# Fitting a helical minibinder to ribose 5-phosphate isomerase B

How do you cover a protein surface on which greasy side chains sit right beside charged ones? Nonpolar groups gain from being buried, while charges pay for losing their water unless a partner is waiting. That is the problem at this site on ribose 5-phosphate isomerase B from Phycisphaerae, where methionine, valine and leucine lie among arginines and carboxylates.

Here is the target: MRIAVACDHRGYEAKRRLLPVLKSAGHQVEDLGCDSTSAVDYPDFAAPVARAVARGDADVGILMDGSGIGMSVVANKIHGVRAALVHDHVTSRRAREHNHCNVLCLGTDLLGEDQIRQIVDIFLSTGFTDGRHVRRLEKVTQVEMEECRRAADPK

And here is our starting binder, with 69 residues: SKEEAMEAPEKGMKEAKDGLFANAKLDEEEEGNDSEEGKKRKKARIKRADRLMRLYDRNAYALKQLILA

Here is the predicted structure of the unmutated complex.
């Protein structure tokens, strides 16, 4: 897969450890920062990843900050992104199986290295093959389309 | 026209969605098939669903850009 990855300063060490795992699994990885533990603002890193996914330059995005919450908020503002704040292997599986989320958000203060590896492996390998979830995802897309139409015609 | 330009991405979304439903029907018919060949077909359906979802999202992106233009 083509994977865009970013973090803030709190996620930096987790990102450093994850990148070689993704590359050794055969993925094309684009690292969009940050590059140190020096304090940064998470929206500056979430938005480029979310935009890369939305326009089809990446298949999946992975975003890491302290709790993952801020990353998920920003990513979900980008049209075409379905970002999941994931806590464990169950929520990782559900994010793909039920919602086909295309951006994975991780709270690296809350998750160990082994949990992150398990979460990422499950997220990238779980199928979206149930007709109930296909139907529901179509409805999610229609909500987004309606909001786009309302923005284009504010009356 | 904008309406004419929207026809292609609308068609592409519908075709991808129809493919996703067809793939889901096959997955339901194969439920519980744990043979080696059944597992291979399951992996193929997972890859197909991912490809169809990317196609769906790409057409949805194009349509949203036309709506907002």
């Amino acid at each position: 897969m083509r994977i865009a990855v970013a973090c803030d300063h709190r996620g930096y060490e987790a990102k450093r450890r994850l990148l070689p795992v993704l590359k050794s699994a055969g993925h094309q990885v684009e690292d969009l920062g940050c590059d140190s533990t020096s304090a940064v603002d998470y929206p500056d890193f979430a938005a480029p990843v979310a935009r890369a996914v939305a326009r089809g330059d990446a298949d999946v995005g992975i975003l890491m900050d302290g709790s993952g919450i801020g990353m998920s908020v920003v990513a979900n503002k980008i049209h075409g992104v379905r970002a999941a704040l994931v806590h464990d292997h169950v929520t990782s599986r559900r994010a793909r199986e039920h919602n086909h989320c295309n951006v994975l958000c991780l709270g690296t203060d809350l998750l160990g290295e082994d949990q992150i590896r398990q979460i990422v492996d499950i997220f990238l390998s779980t199928g979206f093959t149930d007709g109930r979830h296909v139907r529901r995802l179509e409805k999610v897309t229609q909500v987004e389309m309606e909001e786009c139409r309302r923005a284009a015609d504010p009356k | 026209s904008k309406e004419e330009a929207m026809e292609a991405p609308e068609k592409g979304m519908k075709e991808a969605k129809d493919g996703l439903f067809a793939n889901a029907k096959l997955d339901e018919e194969e439920e519980g098939n744990d043979s080696e060949e059944g597992k291979k077909r399951k992996k193929a359906r997972i890859k197909r669903a991912d490809r169809l979802m990317r196609l769906y999202d790409r057409n949805a992106y194009a349509l949203k850009q036309l709506i907002l233009a």

All the structures and binding effects we discuss are computed rather than measured, and they may be mistaken. The binder meets the target with two helices. At each step we make one change to the working design, the best so far, and compare the two.

## The first helix and the middle of the second

We begin with the binder's Met13, which lies in the first helix against the target's Met145, and change it to Phe. Predicted affinity is lower. The ring settles on the target's Thr141 instead, and elsewhere the binder's Lys42 loses its hydrogen bond to the target's Thr129. A rigid ring may fit here less easily than a flexible chain.

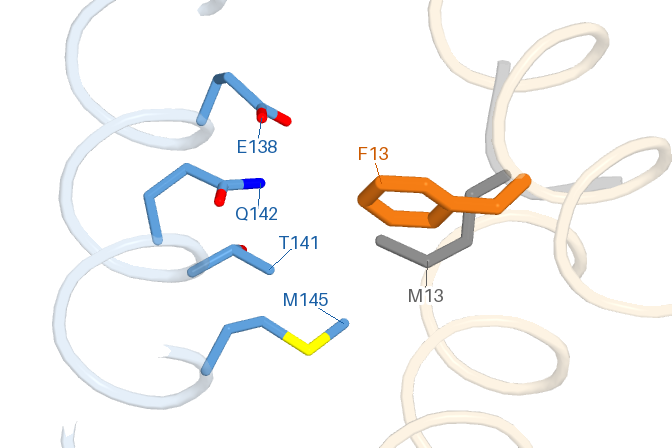
Met13 to Phe near the target's Thr141 and Met145, with the old side chain gray, the new one orange and target residues blue. Dashes in these pictures mark polar contacts in a single prediction; only those that persist from model to model count as bonds in the text.

On the second helix, the binder's Arg54 forms a salt bridge with the target's Asp59. We change Arg54 to Lys, and the modelled interaction is about as strong as before. Lysine makes the same bridge, so either positive group seems to serve. The working design keeps arginine.

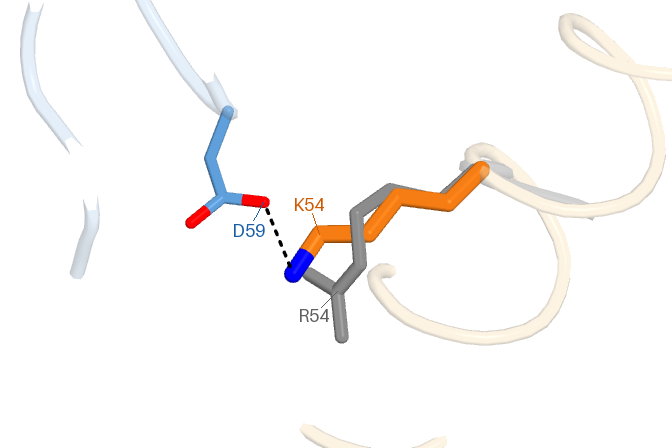
Arg54 to Lys beside the target's Asp59.

Next door, the binder's Met53 nestles among the target's His100, Phe128 and Leu137. With Met53 changed to Arg, the design is expected to be a far weaker binder. No reliable bound arrangement emerges, so we have no new contacts to inspect. Plausibly, this largely nonpolar pocket cannot compensate for burying a charge.

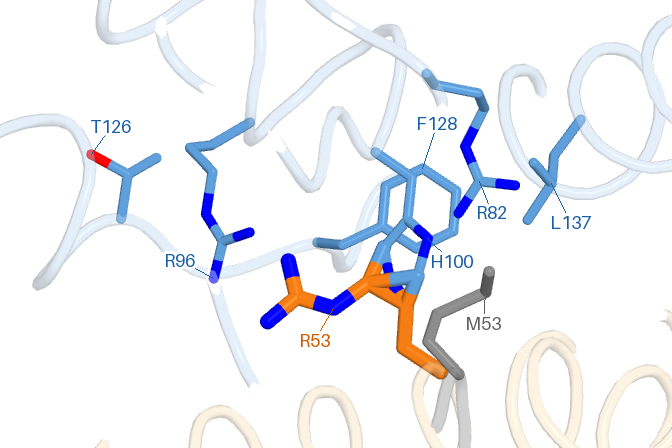
Met53 to Arg among the target's His100, Phe128 and Leu137.

Back on the first helix, we change Lys17 to His, at a position where lysine forms a salt bridge with the target's Glu138. The modelled interaction gets weaker. Histidine still reaches Glu138 with a hydrogen bond, but it is mostly neutral and probably offers less attraction.

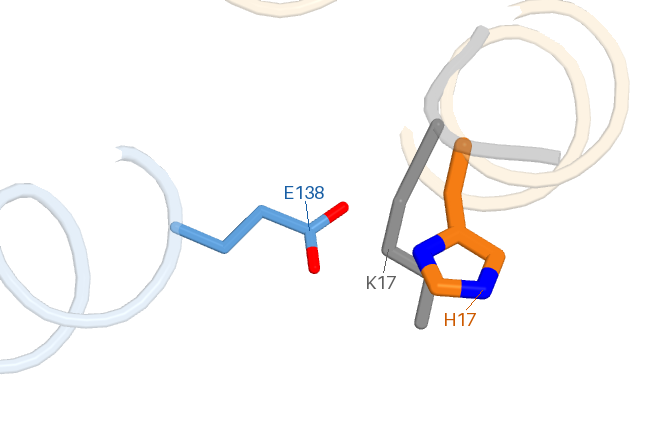
Lys17 to His next to the target's Glu138.

The binder's Asp50, on the second helix, pairs with the target's Arg96 and hydrogen-bonds to its His100. We change Asp50 to Glu. Predicted affinity is higher, and this becomes the working design. Glutamate keeps both partners and also touches the target's Met1, so the extra methylene may give the carboxylate a more comfortable reach. Nearby, the target's Glu138 trades its salt bridge with the binder's Lys17 for a hydrogen bond from the binder's Tyr56.

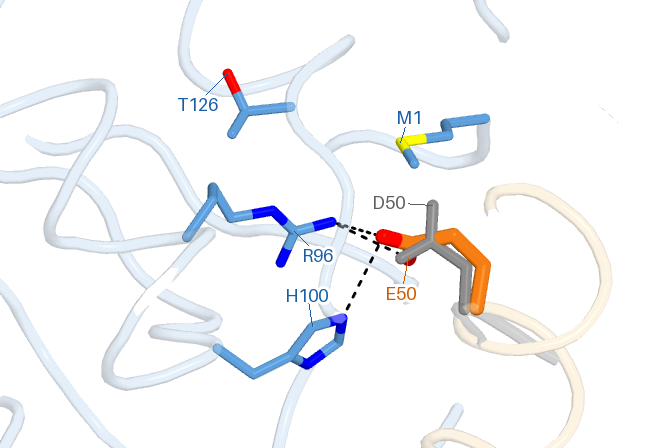
Asp50 to Glu with the target's Met1, Arg96 and His100.

## The flanks of the interface

Farther along the second helix, Ala60 only grazes the target's Met145. What happens if we change Ala60 to Leu? The result is inferior by the score. Leucine does contact the target's Thr141 and Met145, but the binder's Met13 loses its own contact with Met145. The larger side chain seems to crowd out a neighbour.

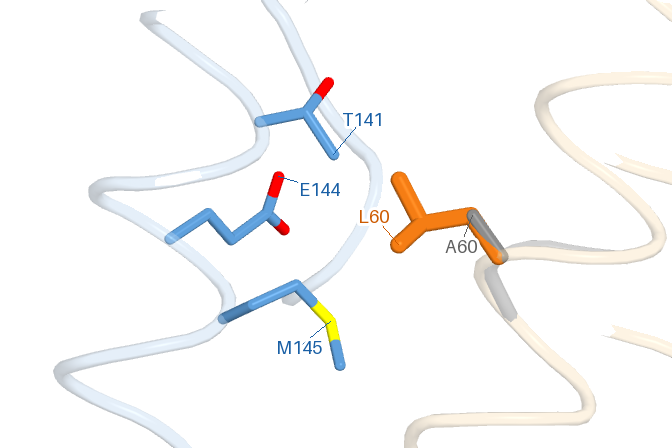
Ala60 to Leu near the target's Thr141 and Met145.

The binder's Arg58 sits close to a like charge, the target's Arg2. We change Arg58 to Met, and predicted affinity is much lower. The model no longer places the binder with any confidence. Removing a repulsion would ordinarily help, so the contacts do not explain this result.

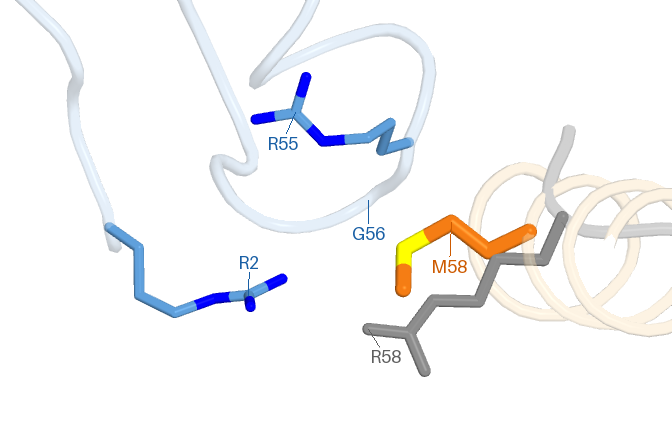
Arg58 to Met, laid onto the earlier design's pose, near the target's Arg2, Arg55 and Gly56.

In the first helix, Phe21 rests on the target's Gly131, Val134 and Arg135. Changing Phe21 to Met leaves predicted affinity essentially level. Methionine covers the same residues, which suggests that this patch needs nonpolar bulk without requiring a ring. Phenylalanine stays.

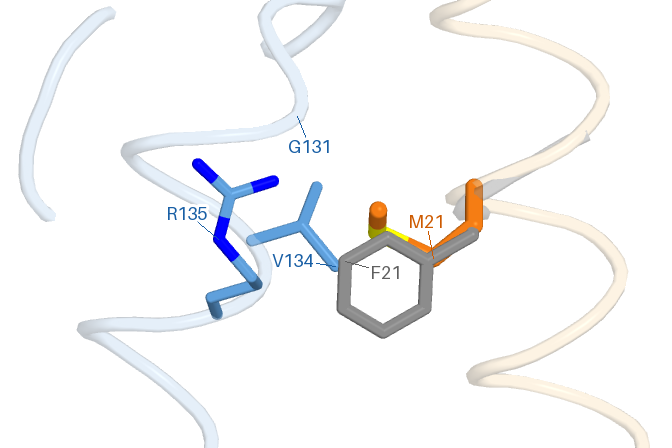
Phe21 to Met against the target's Gly131, Val134 and Arg135.

Its neighbour in the binder, Leu20, also leans on the target's Val134. We change Leu20 to Arg. The modelled interaction gets far weaker, and the binder's position becomes uncertain. A valine offers nothing to a charged group, so losing the hydrophobic match is a likely cause.

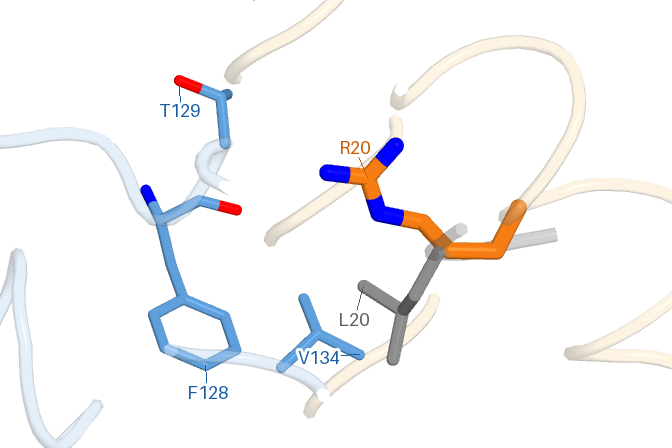
Leu20 to Arg, laid onto the earlier design's pose, by the target's Phe128, Thr129 and Val134.

## Along the length of the second helix

The binder's Tyr61 lies across the target's Ala54 and Arg55. When we change Tyr61 to Asp, the design is expected to be a weaker binder. Aspartate hardly reaches Ala54 and forms no salt bridge with Arg55. The broad face of the ring apparently matters more than a charge that looks complementary on paper.

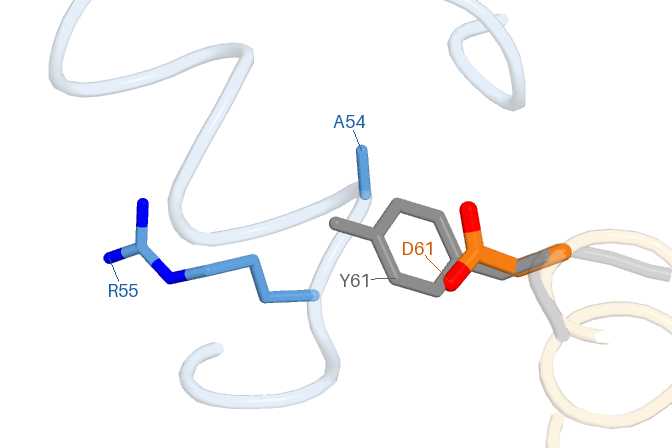
Tyr61 to Asp beside the target's Ala54 and Arg55.

Near the start of this helix, Lys42 donates a hydrogen bond to the target's Thr129. This step reverses the charge, Lys42 to Glu. Predicted affinity is far lower. Glutamate finds no lasting contact, and the binder's Asp27 loses its hydrogen bond to Thr129 too. Since glutamate cannot replace lysine as a donor, the polar network around this target loop may come undone.

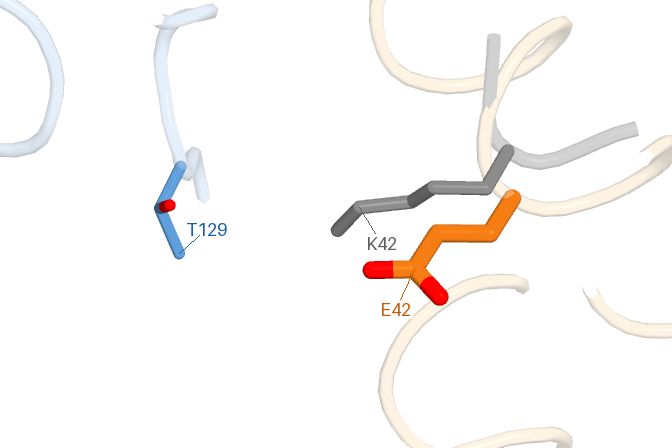
Lys42 to Glu near the target's Thr129.

At the opposite end, the binder's Leu68 touches the target's Cys148. We change Leu68 to Ala, and the modelled interaction weakens. Alanine makes no stable contact with the target, presumably because it is too short. Even this peripheral bit of packing appears to count.

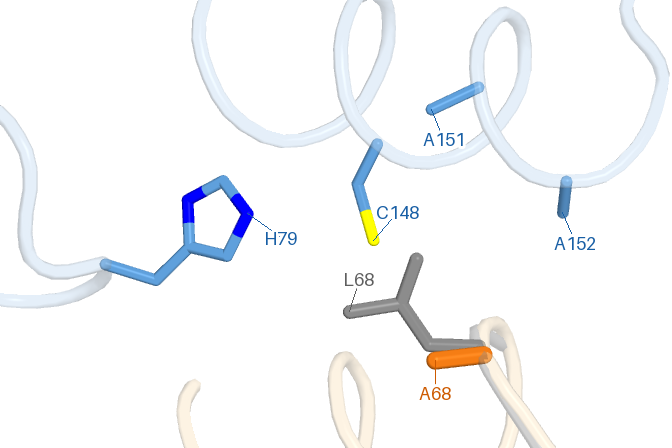
Leu68 to Ala near the target's His79, Cys148, Ala151 and Ala152.

We return to the binder's Glu50, with its links to the target's Met1, Arg96 and His100, and change it to Thr. This design is far inferior by the score. Threonine holds none of those partners, and the binder's Lys42 also lets go of the target's Thr129. A short, neutral side chain seems to lack both the reach and the charge this spot favors.

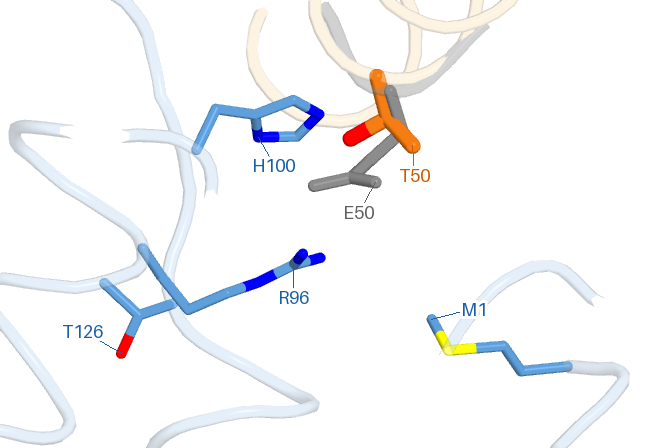
Glu50 to Thr with the target's Met1, Arg96 and His100.

## The centre and C-terminal end of the second helix

The binder's Leu63 sits against the target's Met145. We swap it for its isomer, Leu63 to Ile, and predicted affinity hardly moves. Isoleucine keeps the contact, so the exact branching appears unimportant. We keep leucine.

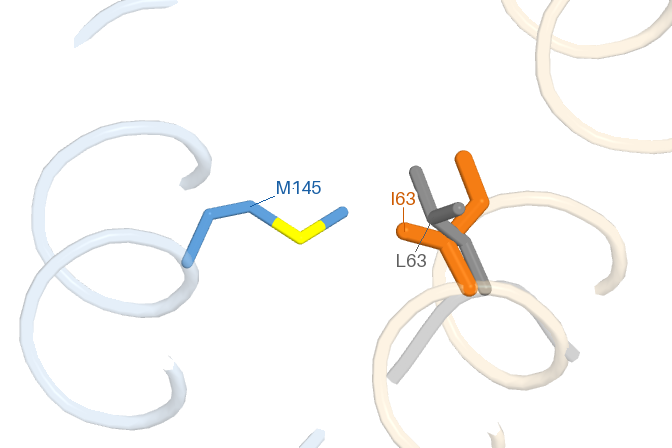
Leu63 to Ile against the target's Met145.

Now we revisit the binder's Arg58, close to the target's Arg2, and change it to Tyr. The design is expected to be a much weaker binder. As with methionine, there is no trustworthy bound structure. Arginine may help the binder's own fold or charge balance, but that is a guess, and its contacts with the target give no answer.

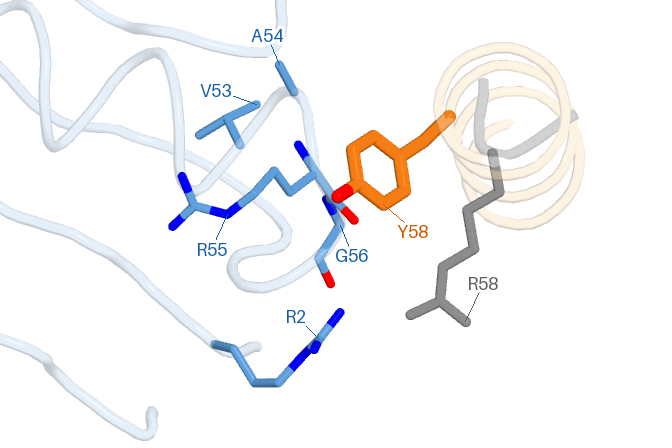
Arg58 to Tyr, laid onto the earlier design's pose, near the target's Arg2, Ala54 and Arg55.

In the pocket formed by the target's His100, Phe128 and Leu137, we change the binder's Met53 to Leu. Predicted affinity is lower. Leucine touches the same residues, but the binder's Tyr56 loses its hydrogen bonds to the target's Glu138 and Thr141. Taken with the arginine result, this suggests that the pocket prefers a side chain that is both uncharged and slender.

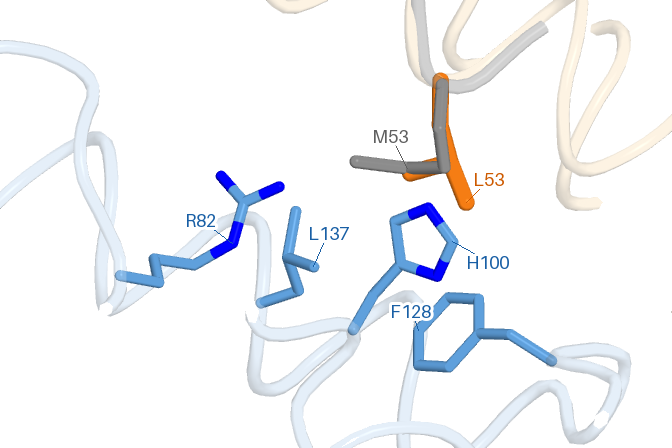
Met53 to Leu among the target's His100, Phe128 and Leu137.

The next step changes the binder's Glu50 to Gly, removing the side chain that engages the target's Met1, Arg96 and His100. The modelled interaction gets weaker. Those contacts vanish, as they do with threonine, which again points to the value of the carboxylate. They do not tell us why glycine costs less than threonine.

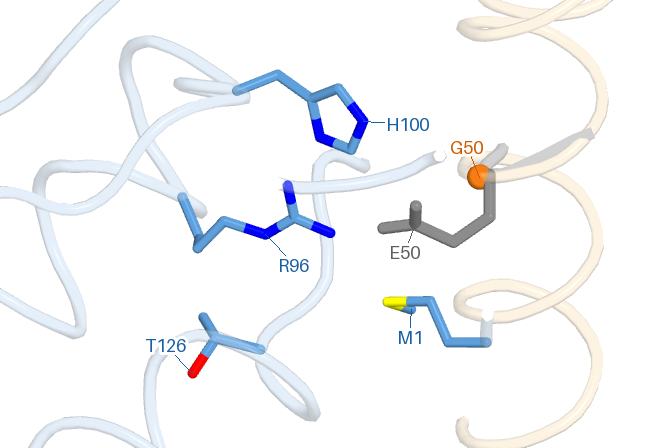
Glu50 to Gly with the target's Met1, Arg96 and His100.

The binder's Lys64 runs along the target's Glu144, Met145 and Cys148, and forms a salt bridge with Glu144. We change Lys64 to Met. This is expected to be a stronger binder, and it becomes the working design. Methionine gives up the bridge, keeps the packing and adds the target's His79. It probably fills this space without the cost of stripping water from a charge. The binder's Lys17 also regains its bridge to the target's Glu138 as the binder's Tyr56 loses its hydrogen bond there, but several unfavorable variants show that same exchange.

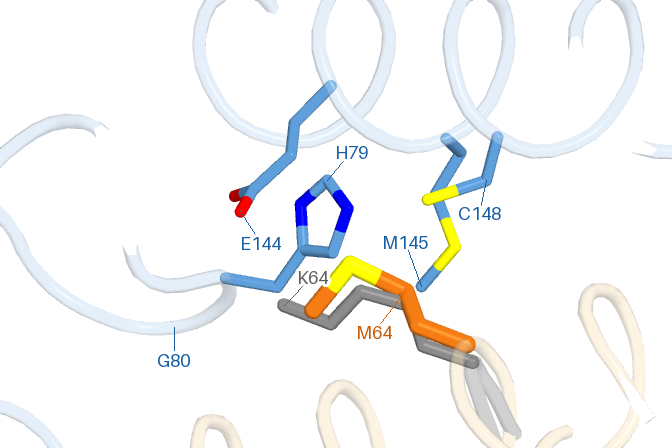
Lys64 to Met among the target's His79, Glu144, Met145 and Cys148.

One residue earlier in the binder, we change Leu63 to Glu where it meets the target's Met145. The result is inferior by the score. Glutamate still touches Met145, but the binder's Tyr56 loses its hydrogen bond to the target's Thr141. With isoleucine tolerated here, the likely trouble is a charge placed against a nonpolar surface.

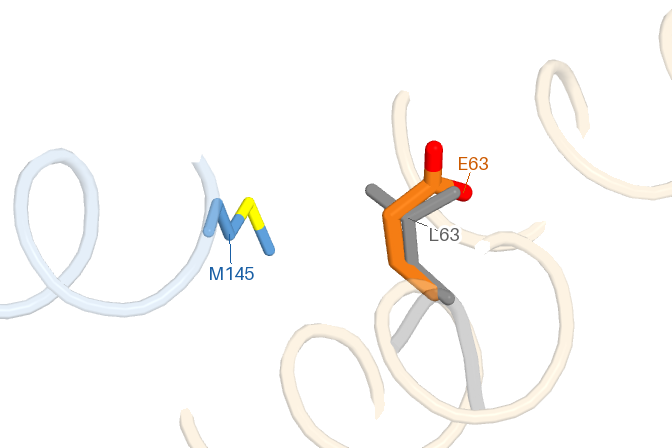
Leu63 to Glu against the target's Met145.

## The interface as a whole

The best design carries two changes, Asp50 to Glu and Lys64 to Met. Its predicted affinity is far higher than that of the starting binder, and its interface is modelled with confidence.

Its sequence is: SKEEAMEAPEKGMKEAKDGLFANAKLDEEEEGNDSEEGKKRKKARIKRAERLMRLYDRNAYALMQLILA

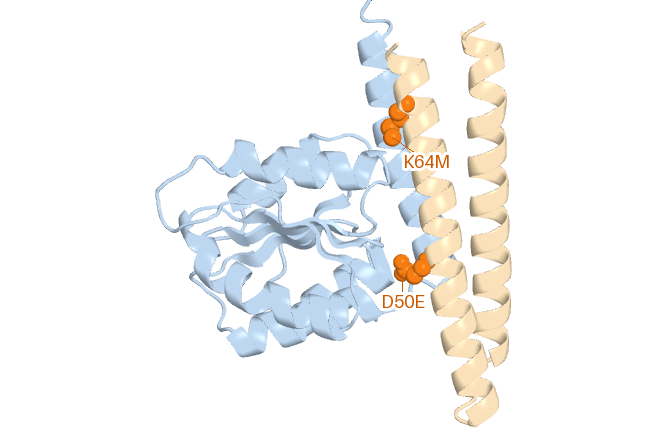
The final complex, with the target pale blue, the binder pale orange and the side chains that differ from the start as orange spheres.

So what does this target want? The predictions favor nonpolar side chains over its nonpolar patches. In the binder, that means methionine at 53 for the pocket by the target's Phe128, and Leu20 with Phe or Met at 21 over the target's Val134. Around the target's Met145 and Cys148, they favor the binder's Met13, Leu or Ile at 63, Met64 and Leu68, with a small residue at 60. The binder's Tyr61 supplies a broad ring for the target's Ala54 and Arg55.

Among the binder's polar positions, the predictions favor glutamate at 50 for the target's Arg96 and His100, and lysine at 42 for its Thr129. They also favor lysine at 17 for the target's Glu138, and arginine or lysine at 54 for its Asp59. The binder's Arg58 is best left alone, although the reason is unclear.

They argue against arginine at binder positions 20 and 53, acids at 42, 61 and 63, added bulk at 13 and 60, and trimming 50 or 68. And as position 64 suggests, a salt bridge can be worth giving up when an uncharged side chain suits its surroundings better.